# Reshaping a minibinder for dynein light chain

A glutamine, able both to hydrogen-bond and to lie against an aromatic ring, sits on a strand of dynein light chain from Strongyloidea. The site also offers hydrophobic side chains, exposed strand edges and a helix bearing two lysines.

The target: MNFASRRKMSARRRESRRWRDPLEKALRPENILLKETNASKAKASDAILLLGRAIEECGIENEIATFLKKKFDEKHGDTWQCIVGRNFGMHLDCVEFIHMYISKISILLFRC

The starting 75-residue minibinder: EKIVILTYPPDKDNPDEPVTVKVSKNIVVAFDPGDIAVLRIARDKDGNGYLEIISAKTGKSVIIYGKDLDSFLDQ

Backbone model:
Amino acid sequence: MNFASRRKMSARRRESRRWRDPLEKALRPENILLKETNASKAKASDAILLLGRAIEECGIENEIATFLKKKFDEKHGDTWQCIVGRNFGMHLDCVEFIHMYISKISILLFRC
Amino acid sequence: EKIVILTYPPDKDNPDEPVTVKVSKNIVVAFDPGDIAVLRIARDKDGNGYLEIISAKTGKSVIIYGKDLDSFLDQ
Repeated sequence: MNFASRRKMSARRRESRRWRDPLEKALRPENILLKETNASKAKASDAILLLGRAIEECGIENEIATFLKKKFDEKHGDTWQCIVGRNFGMHLDCVEFIHMYISKISILLFRC
Repeated sequence: EKIVILTYPPDKDNPDEPVTVKVSKNIVVAFDPGDIAVLRIARDKDGNGYLEIISAKTGKSVIIYGKDLDSFLDQ
């Protein structure tokens, strides 16, 4: 028990995999919701498809954010940014944005 | 109670590689080095934690709110 108590503090630091914890097993590409966008339908459709690929190929939210940003820069021009997180609200003063959900994960692709 | 203005110079080995920053337990931001003038985490007048991202080129901004940011600022 005493070893477990000290290691419990250290072991809890390994939260990088919580993206795939049991509550997140519902992360399936078909469950992606387009929440709001001012981008073209073609860009929004691309974003949904790319998020679907990111969910299947990436293991953590850092990888998802990087994947989407890089793919969007390659296809639609550089200067995109990507925010991935849970339960956040937003105020946007930007040129283009695509806001998506999957489960409680919010994804915002945008460029200013 | 104030917060962090961060700058991210290009990686010398991978100068085109985007920067990915975990700004809180549950919020990650990916962007190009030099594109962001300000990445600020602070509280508004009502005590709500926010993340502000200001473009270096245009001065336009995105503001993100969330309970995760409140918890971060309480540390």

Structures and outcomes here are computed rather than measured, with each substitution judged from the predicted interface. Every round starts from the running best. Substituted residues belong to the binder, and the residues they touch belong to the target.

## Round 1

Q: Phe31 rests against target Gln81. Could Phe31 to Tyr cost the binder some grip?

A: No, the predicted grip stays about the same. Tyrosine also rests on Gln81, so its hydroxyl apparently adds little. The starting design stays.

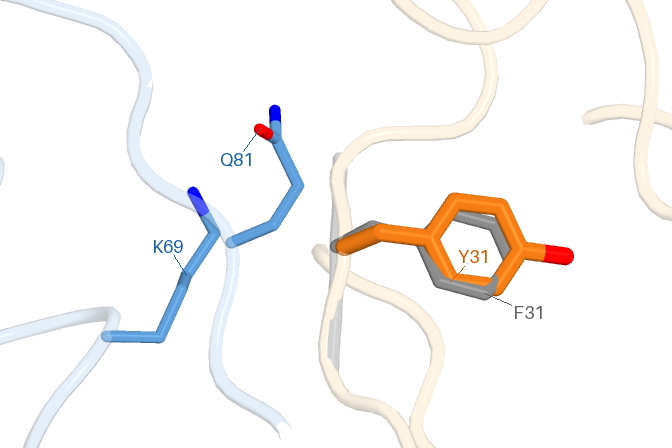
Phe31 to Tyr near target Lys69 and Gln81, with the old side chain gray, the new orange and the target's residues blue. Here and below, any dashes link polar atoms that lie close in one sampled model; only those that persist from model to model count as bonds in the text.

## Round 2

Q: Val29 touches target Ile83, Lys60 meets Asp93 and Cys112, and Val62 meets Leu92 and Phe110. Does binding survive Val29 to Phe, Lys60 to Tyr and Val62 to Met intact?

A: No, predicted binding weakens sharply, with no reliable pose. Larger side chains may crowd the hydrophobic surface.

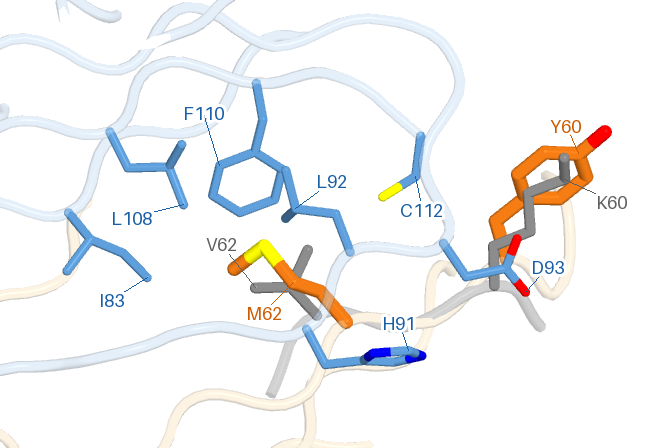
Val62 to Met and Lys60 to Tyr near target Leu92, Asp93 and Phe110.

## Round 3

Q: Lys22 has no steady contact, Ile53 touches target Ile83, and Ile63 pairs backbones with His91. How do Lys22 to Arg, Ile53 to Tyr and Ile63 to Thr affect affinity?

A: Predicted affinity increases, and all three carry forward. Arg22 forms a salt bridge with Glu61 and hydrogen-bonds to Asn62. Tyr53 hydrogen-bonds to Gln81 and lies against it, Phe110 and Cys112, while Thr63 keeps the pairing. Either longer side chain could explain the gain.

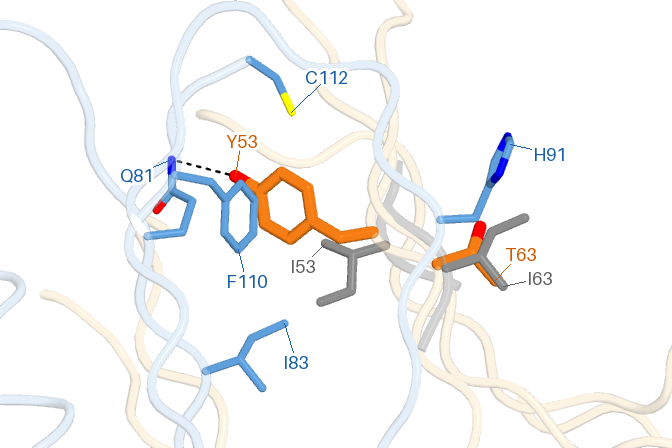
Ile53 to Tyr and Ile63 to Thr near target Gln81, His91 and Phe110.

## Round 4

Q: Val28 touches target Asn62 and pairs with Val84, Val62 meets Leu92, Cys94 and Phe110, and Gly66 grazes Asn87. Do Val28 to Tyr, Val62 to Phe and Gly66 to Ala strengthen or weaken binding?

A: They are predicted to weaken it greatly. Tyr28 reaches Glu61 and Phe62 reaches Ile83, but binder Arg22 loses its salt bridge and Tyr53 its hydrogen bond. The rings may displace their neighbors.

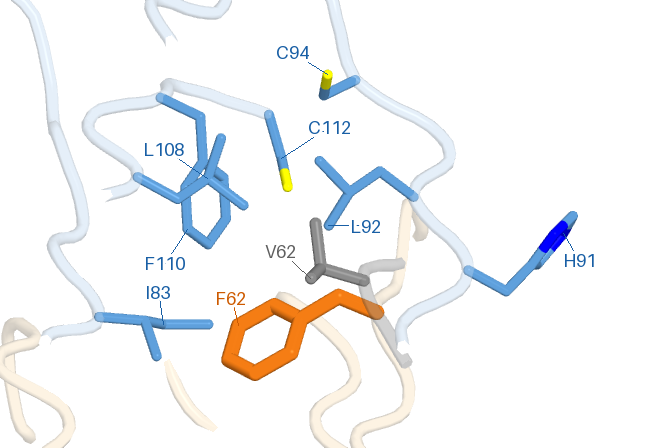
Val62 to Phe near target Ile83, Leu92 and Phe110.

## Round 5

Q: Ile27 touches target Phe88, while Thr63 and Tyr65 pair with His91 and Gly89. Are Ile27 to Tyr, Thr63 to Tyr and Tyr65 to Glu likely to reinforce the interaction?

A: No, they are predicted to undermine it. Tyr27 adds contacts from Gly85 to Asn87, Tyr63 leans on His91, and both pairings persist. The contacts don't explain the decline.

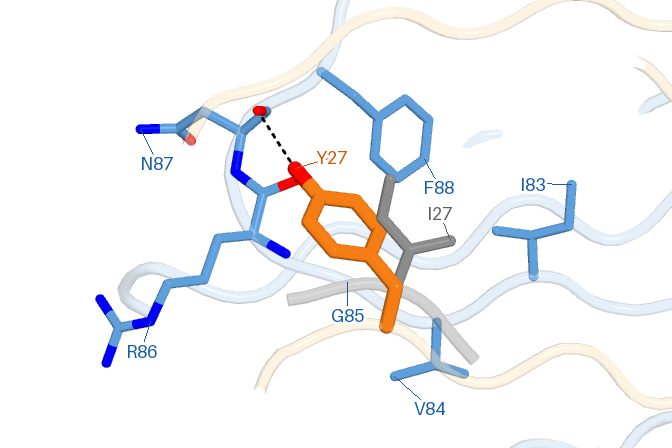
Ile27 to Tyr near target Arg86, Asn87 and Phe88.

## Round 6

Q: Asp32 forms a salt bridge with target Lys69, Asp35 hydrogen-bonds to Gln81, and Thr63 pairs with His91. Do Asp32 to Tyr, Asp35 to Pro and Thr63 to Ala compromise binding?

A: Yes, predicted binding suffers badly, and no dependable complex emerges. Removing both aspartates may unfasten their loop.

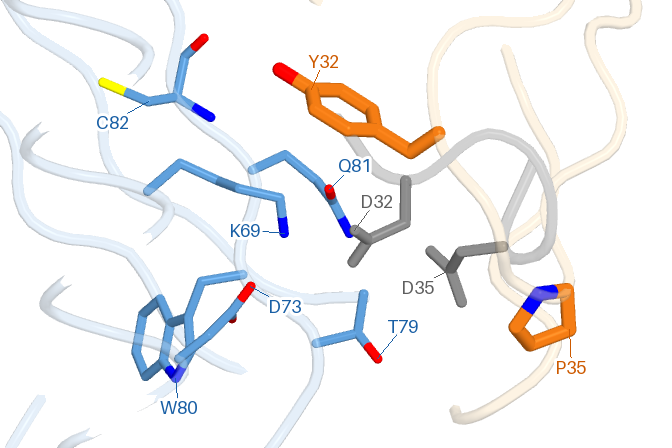
Asp32 to Tyr and Asp35 to Pro, overlaid on the earlier pose near target Lys69 and Gln81.

## Round 7

Q: Val4 has no steady contact, Ala30 touches target Ala65 and Lys69, and Ser61 pairs with Asp93. Could Val4 to Ile, Ala30 to Ser and Ser61 to Pro cost some grip?

A: Yes, the modelled grip loosens drastically, leaving placement uncertain. Proline lacks the backbone hydrogen used in strand pairing, making it one suspect.

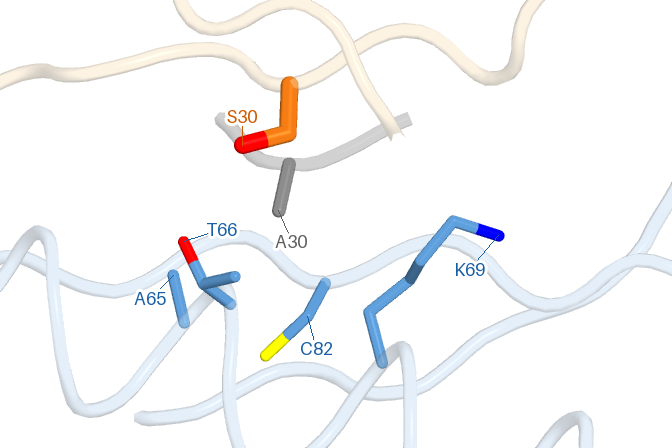
Ala30 to Ser, overlaid on the earlier pose near target Ala65 and Lys69.

## Round 8

Q: Ile27 touches target Phe88, Phe31 touches Gln81, and Tyr65 pairs with Gly89. Does binding survive Ile27 to Glu, Phe31 to Ala and Tyr65 to Leu?

A: No, predicted binding falls steeply, without a trustworthy pose. Lost hydrophobic packing at 27 or 31 could be responsible.

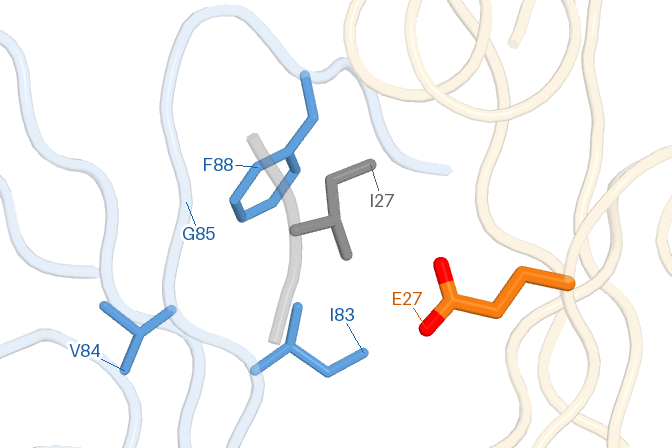
Ile27 to Glu, overlaid on the earlier pose near target Phe88.

## Round 9

Q: Ile27, Asp32 and Tyr65 engage target Phe88, Lys69 and Gly89, respectively. What do Ile27 to Phe, Asp32 to Tyr and Tyr65 to Trp do to affinity?

A: Predicted affinity decreases greatly, and the pose is unresolved. Added bulk and the missing negative charge are both plausible causes.

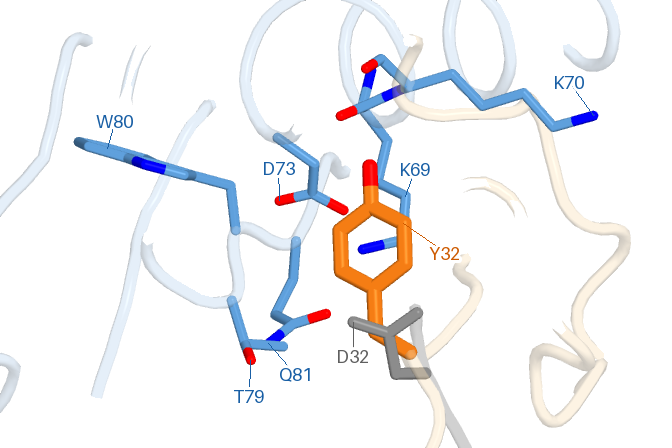
Asp32 to Tyr, overlaid on the earlier pose near target Lys69 and Asp73.

## Round 10

Q: Phe31 still rests on target Gln81. Does Phe31 to Gln strengthen or weaken binding?

A: It is predicted to weaken it severely, with no convincing pose. Since tyrosine is tolerated here, a flat aromatic ring seems to matter more than hydrogen-bonding ability.

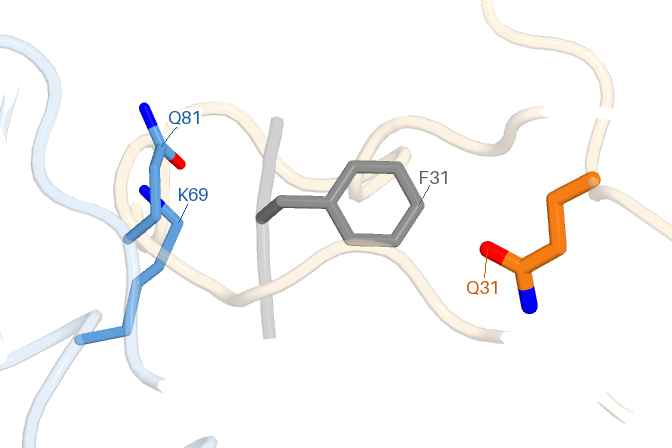
Phe31 to Gln, overlaid on the earlier pose near target Gln81.

## Round 11

Q: Ala30 pairs with target Cys82 and faces Ala65 and Lys69 on the helix. Is Ala30 to Val likely to reinforce the interaction?

A: Yes, it is predicted to, and Val30 joins the running best. It keeps the same partners, although binder Thr20 and Arg22 lose contacts. Valine suits strands and probably fills the space beside the helix better.

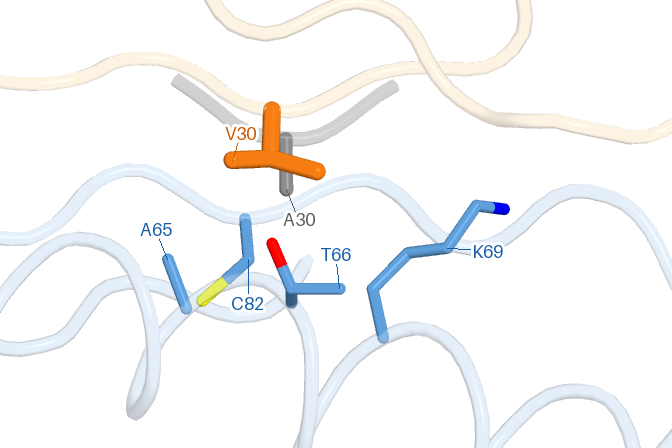
Ala30 to Val near target Ala65, Lys69 and Cys82.

## Round 12

Q: Ile54 has no steady contact, Ser55 touches target Cys112, and Gly66 grazes Asn87. Do Ile54 to Val, Ser55 to Asn and Gly66 to Asn compromise binding?

A: Yes, predicted binding is weaker. Asn55 still touches Cys112, and Asn66 hydrogen-bonds to the backbone of Arg86 and Asn87. However, binder Ile27 leaves Phe88 and Asp35 loses its bond to Gln81, which may outweigh the additions.

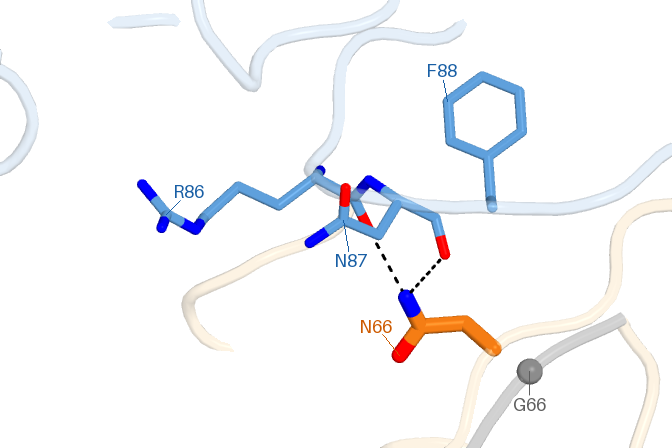
Gly66 to Asn near target Arg86 and Asn87.

## Round 13

Q: Ile27 touches target Phe88, Ile64 meets Ile83 and Phe88, and Tyr65 pairs with Gly89. Could Ile27 to Gln, Ile64 to Val and Tyr65 to Phe loosen the grip?

A: Yes, the predicted grip is far looser, with no settled placement. Replacing both isoleucines may leave Phe88 poorly covered.

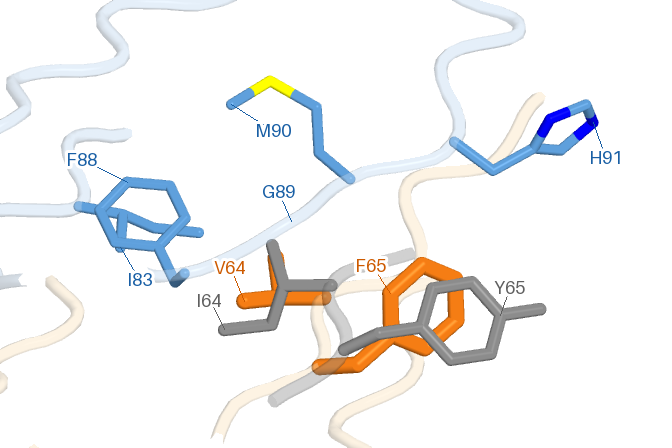
Tyr65 to Phe and Ile64 to Val near target Ile83, Phe88 and Gly89.

## Round 14

Q: Asp32 bridges to target Lys69, sits near like-charged Asp73, and hydrogen-bonds through its backbone to Gln81. Does binding survive Asp32 to Pro?

A: No, predicted binding drops sharply, and no reliable pose remains. Proline removes the charge and constrains the backbone, and either could hurt.

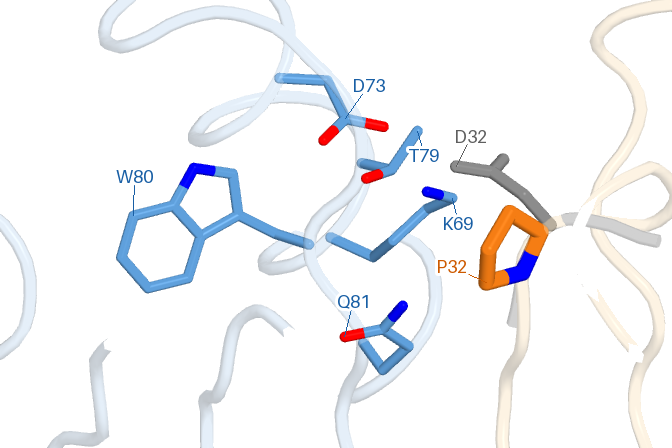
Asp32 to Pro near target Lys69, Asp73 and Gln81.

## Round 15

Q: Pro18 touches target Lys69 and Lys70, Asp32 bridges to Lys69, and Tyr53 meets Gln81, Phe110 and Cys112. How do Pro18 to Val, Asp32 to Glu and Tyr53 to Gln affect affinity?

A: Computed affinity decreases steeply, leaving the arrangement uncertain. Charge is preserved, so glutamate's extra length or lost ring packing may be responsible.

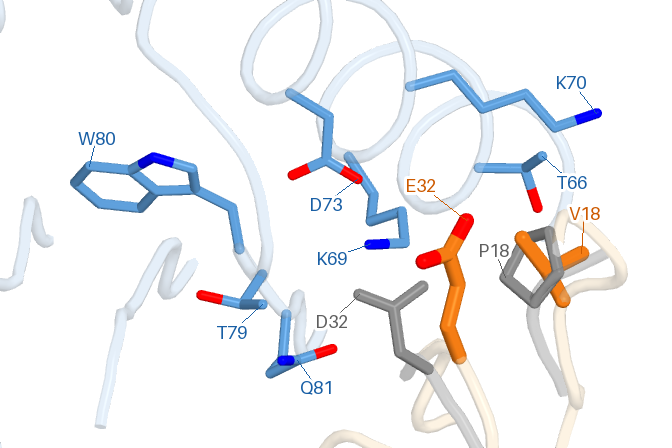
Asp32 to Glu and Pro18 to Val, overlaid on the earlier pose near target Lys69 and Lys70.

## Round 16

Q: Pro18 and Val30 both touch target Lys69, and Asp35 hydrogen-bonds to Gln81. Do Pro18 to Glu, Val30 to Ile and Asp35 to Trp strengthen or weaken binding?

A: They are predicted to weaken it greatly, without a credible pose. Isoleucine may overfill the space beside the helix, but its effect isn't isolated.

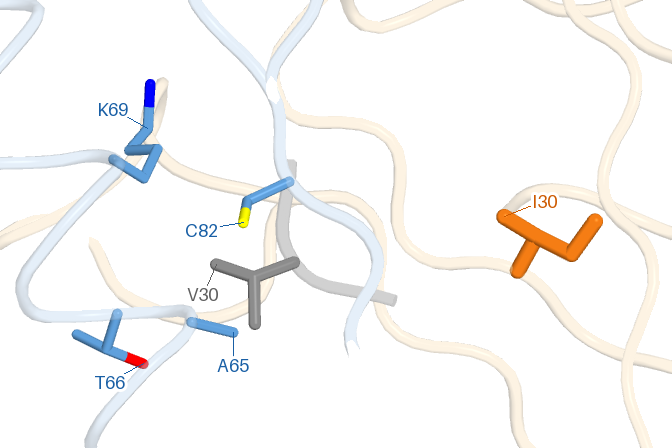
Val30 to Ile, overlaid on the earlier pose near target Ala65 and Lys69.

## Round 17

Q: Ser61 pairs backbones with target Asp93. Is Ser61 to Ala likely to reinforce the interaction?

A: No, it is predicted to undermine it badly. The pairing persists, so the contacts offer no explanation. The hydroxyl might support the binder's own fold.

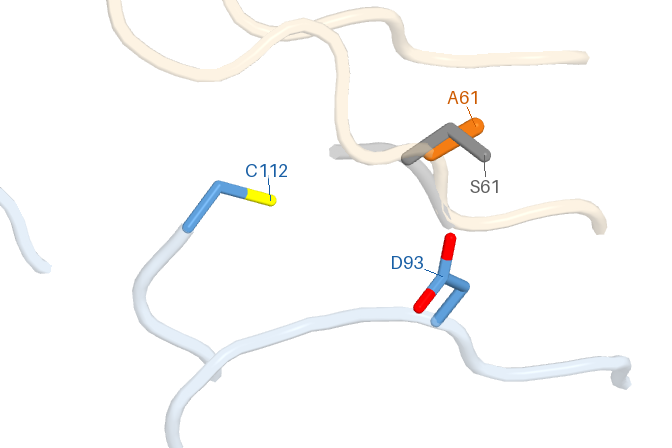
Ser61 to Ala near target Asp93 and Cys112.

## Round 18

Q: Lys60 now forms a salt bridge with target Asp93 and lies along Cys94, Val95 and Cys112. Does Lys60 to Leu compromise binding?

A: Yes, predicted binding is severely compromised, with no dependable pose. Lysine's charge and reach probably matter, and leucine supplies neither.

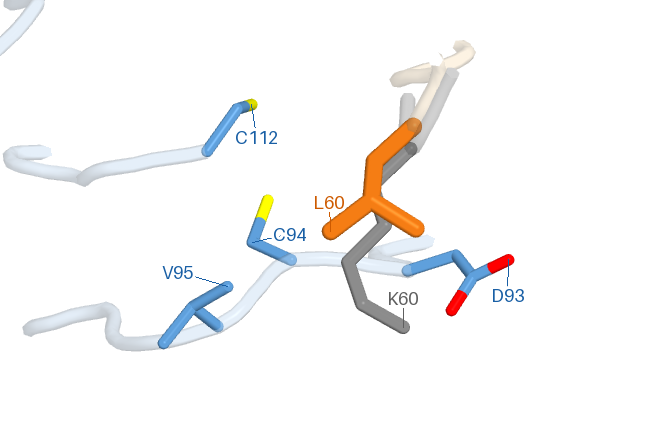
Lys60 to Leu near target Asp93, Val95 and Cys112.

## Round 19

Q: Pro9 and Gly49 have no steady contacts, and Gly66 grazes target Asn87. Could Pro9 to Arg, Gly49 to Ala and Gly66 to Asn cost some grip?

A: No, the predicted grip tightens, and all three are kept. Asn66 hydrogen-bonds to the backbone of Arg86 and Asn87, while Arg9 and Ala49 find no steady partner. The same bonds form in round 12, so the accompanying substitutions seem to matter, perhaps through the binder's fold.

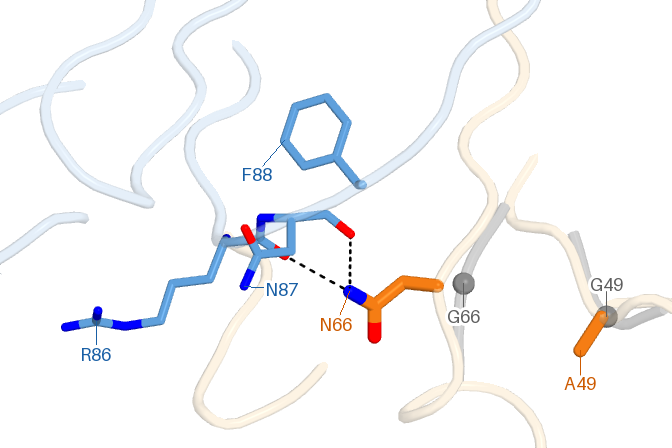
Gly66 to Asn and Gly49 to Ala, shown with target Arg86, Asn87 and Phe88.

## What this target wants

The overall best combines rounds 3, 11 and 19 and is predicted to bind far better than the start: EKIVILTYRPDKDNPDEPVTVRVSKNIVVVFDPGDIAVLRIARDKDGNAYLEYISAKTGKSVTIYNKDLDSFLDQ

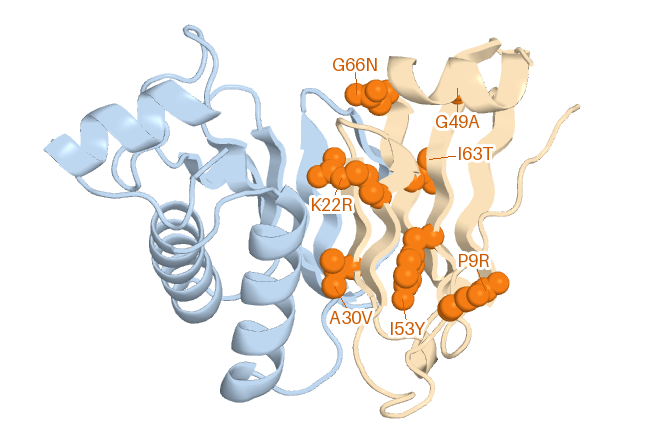
The final complex, with the target pale blue, the binder pale orange and side chains changed from the start as orange spheres.

The predictions favor two binder strands, around positions 28 to 30 and 61 to 65, paired with the target's backbone. Compact hydrophobic side chains suit 28, 29, 62 and 64, and valine beats alanine at 30. Single substitutions also support an aromatic ring at 31 against target Gln81, aspartate at 32 facing target Lys69, lysine at 60 facing target Asp93, and serine at 61. Binder Arg22, Tyr53 and Asn66 add contacts, though each is favored only within a combination.

The predictions argue against proline at 32 and, less certainly, at 61. Grouped substitutions also caution against enlarging the valines at 28, 29 and 62 or stripping hydrophobic cover from target Phe88.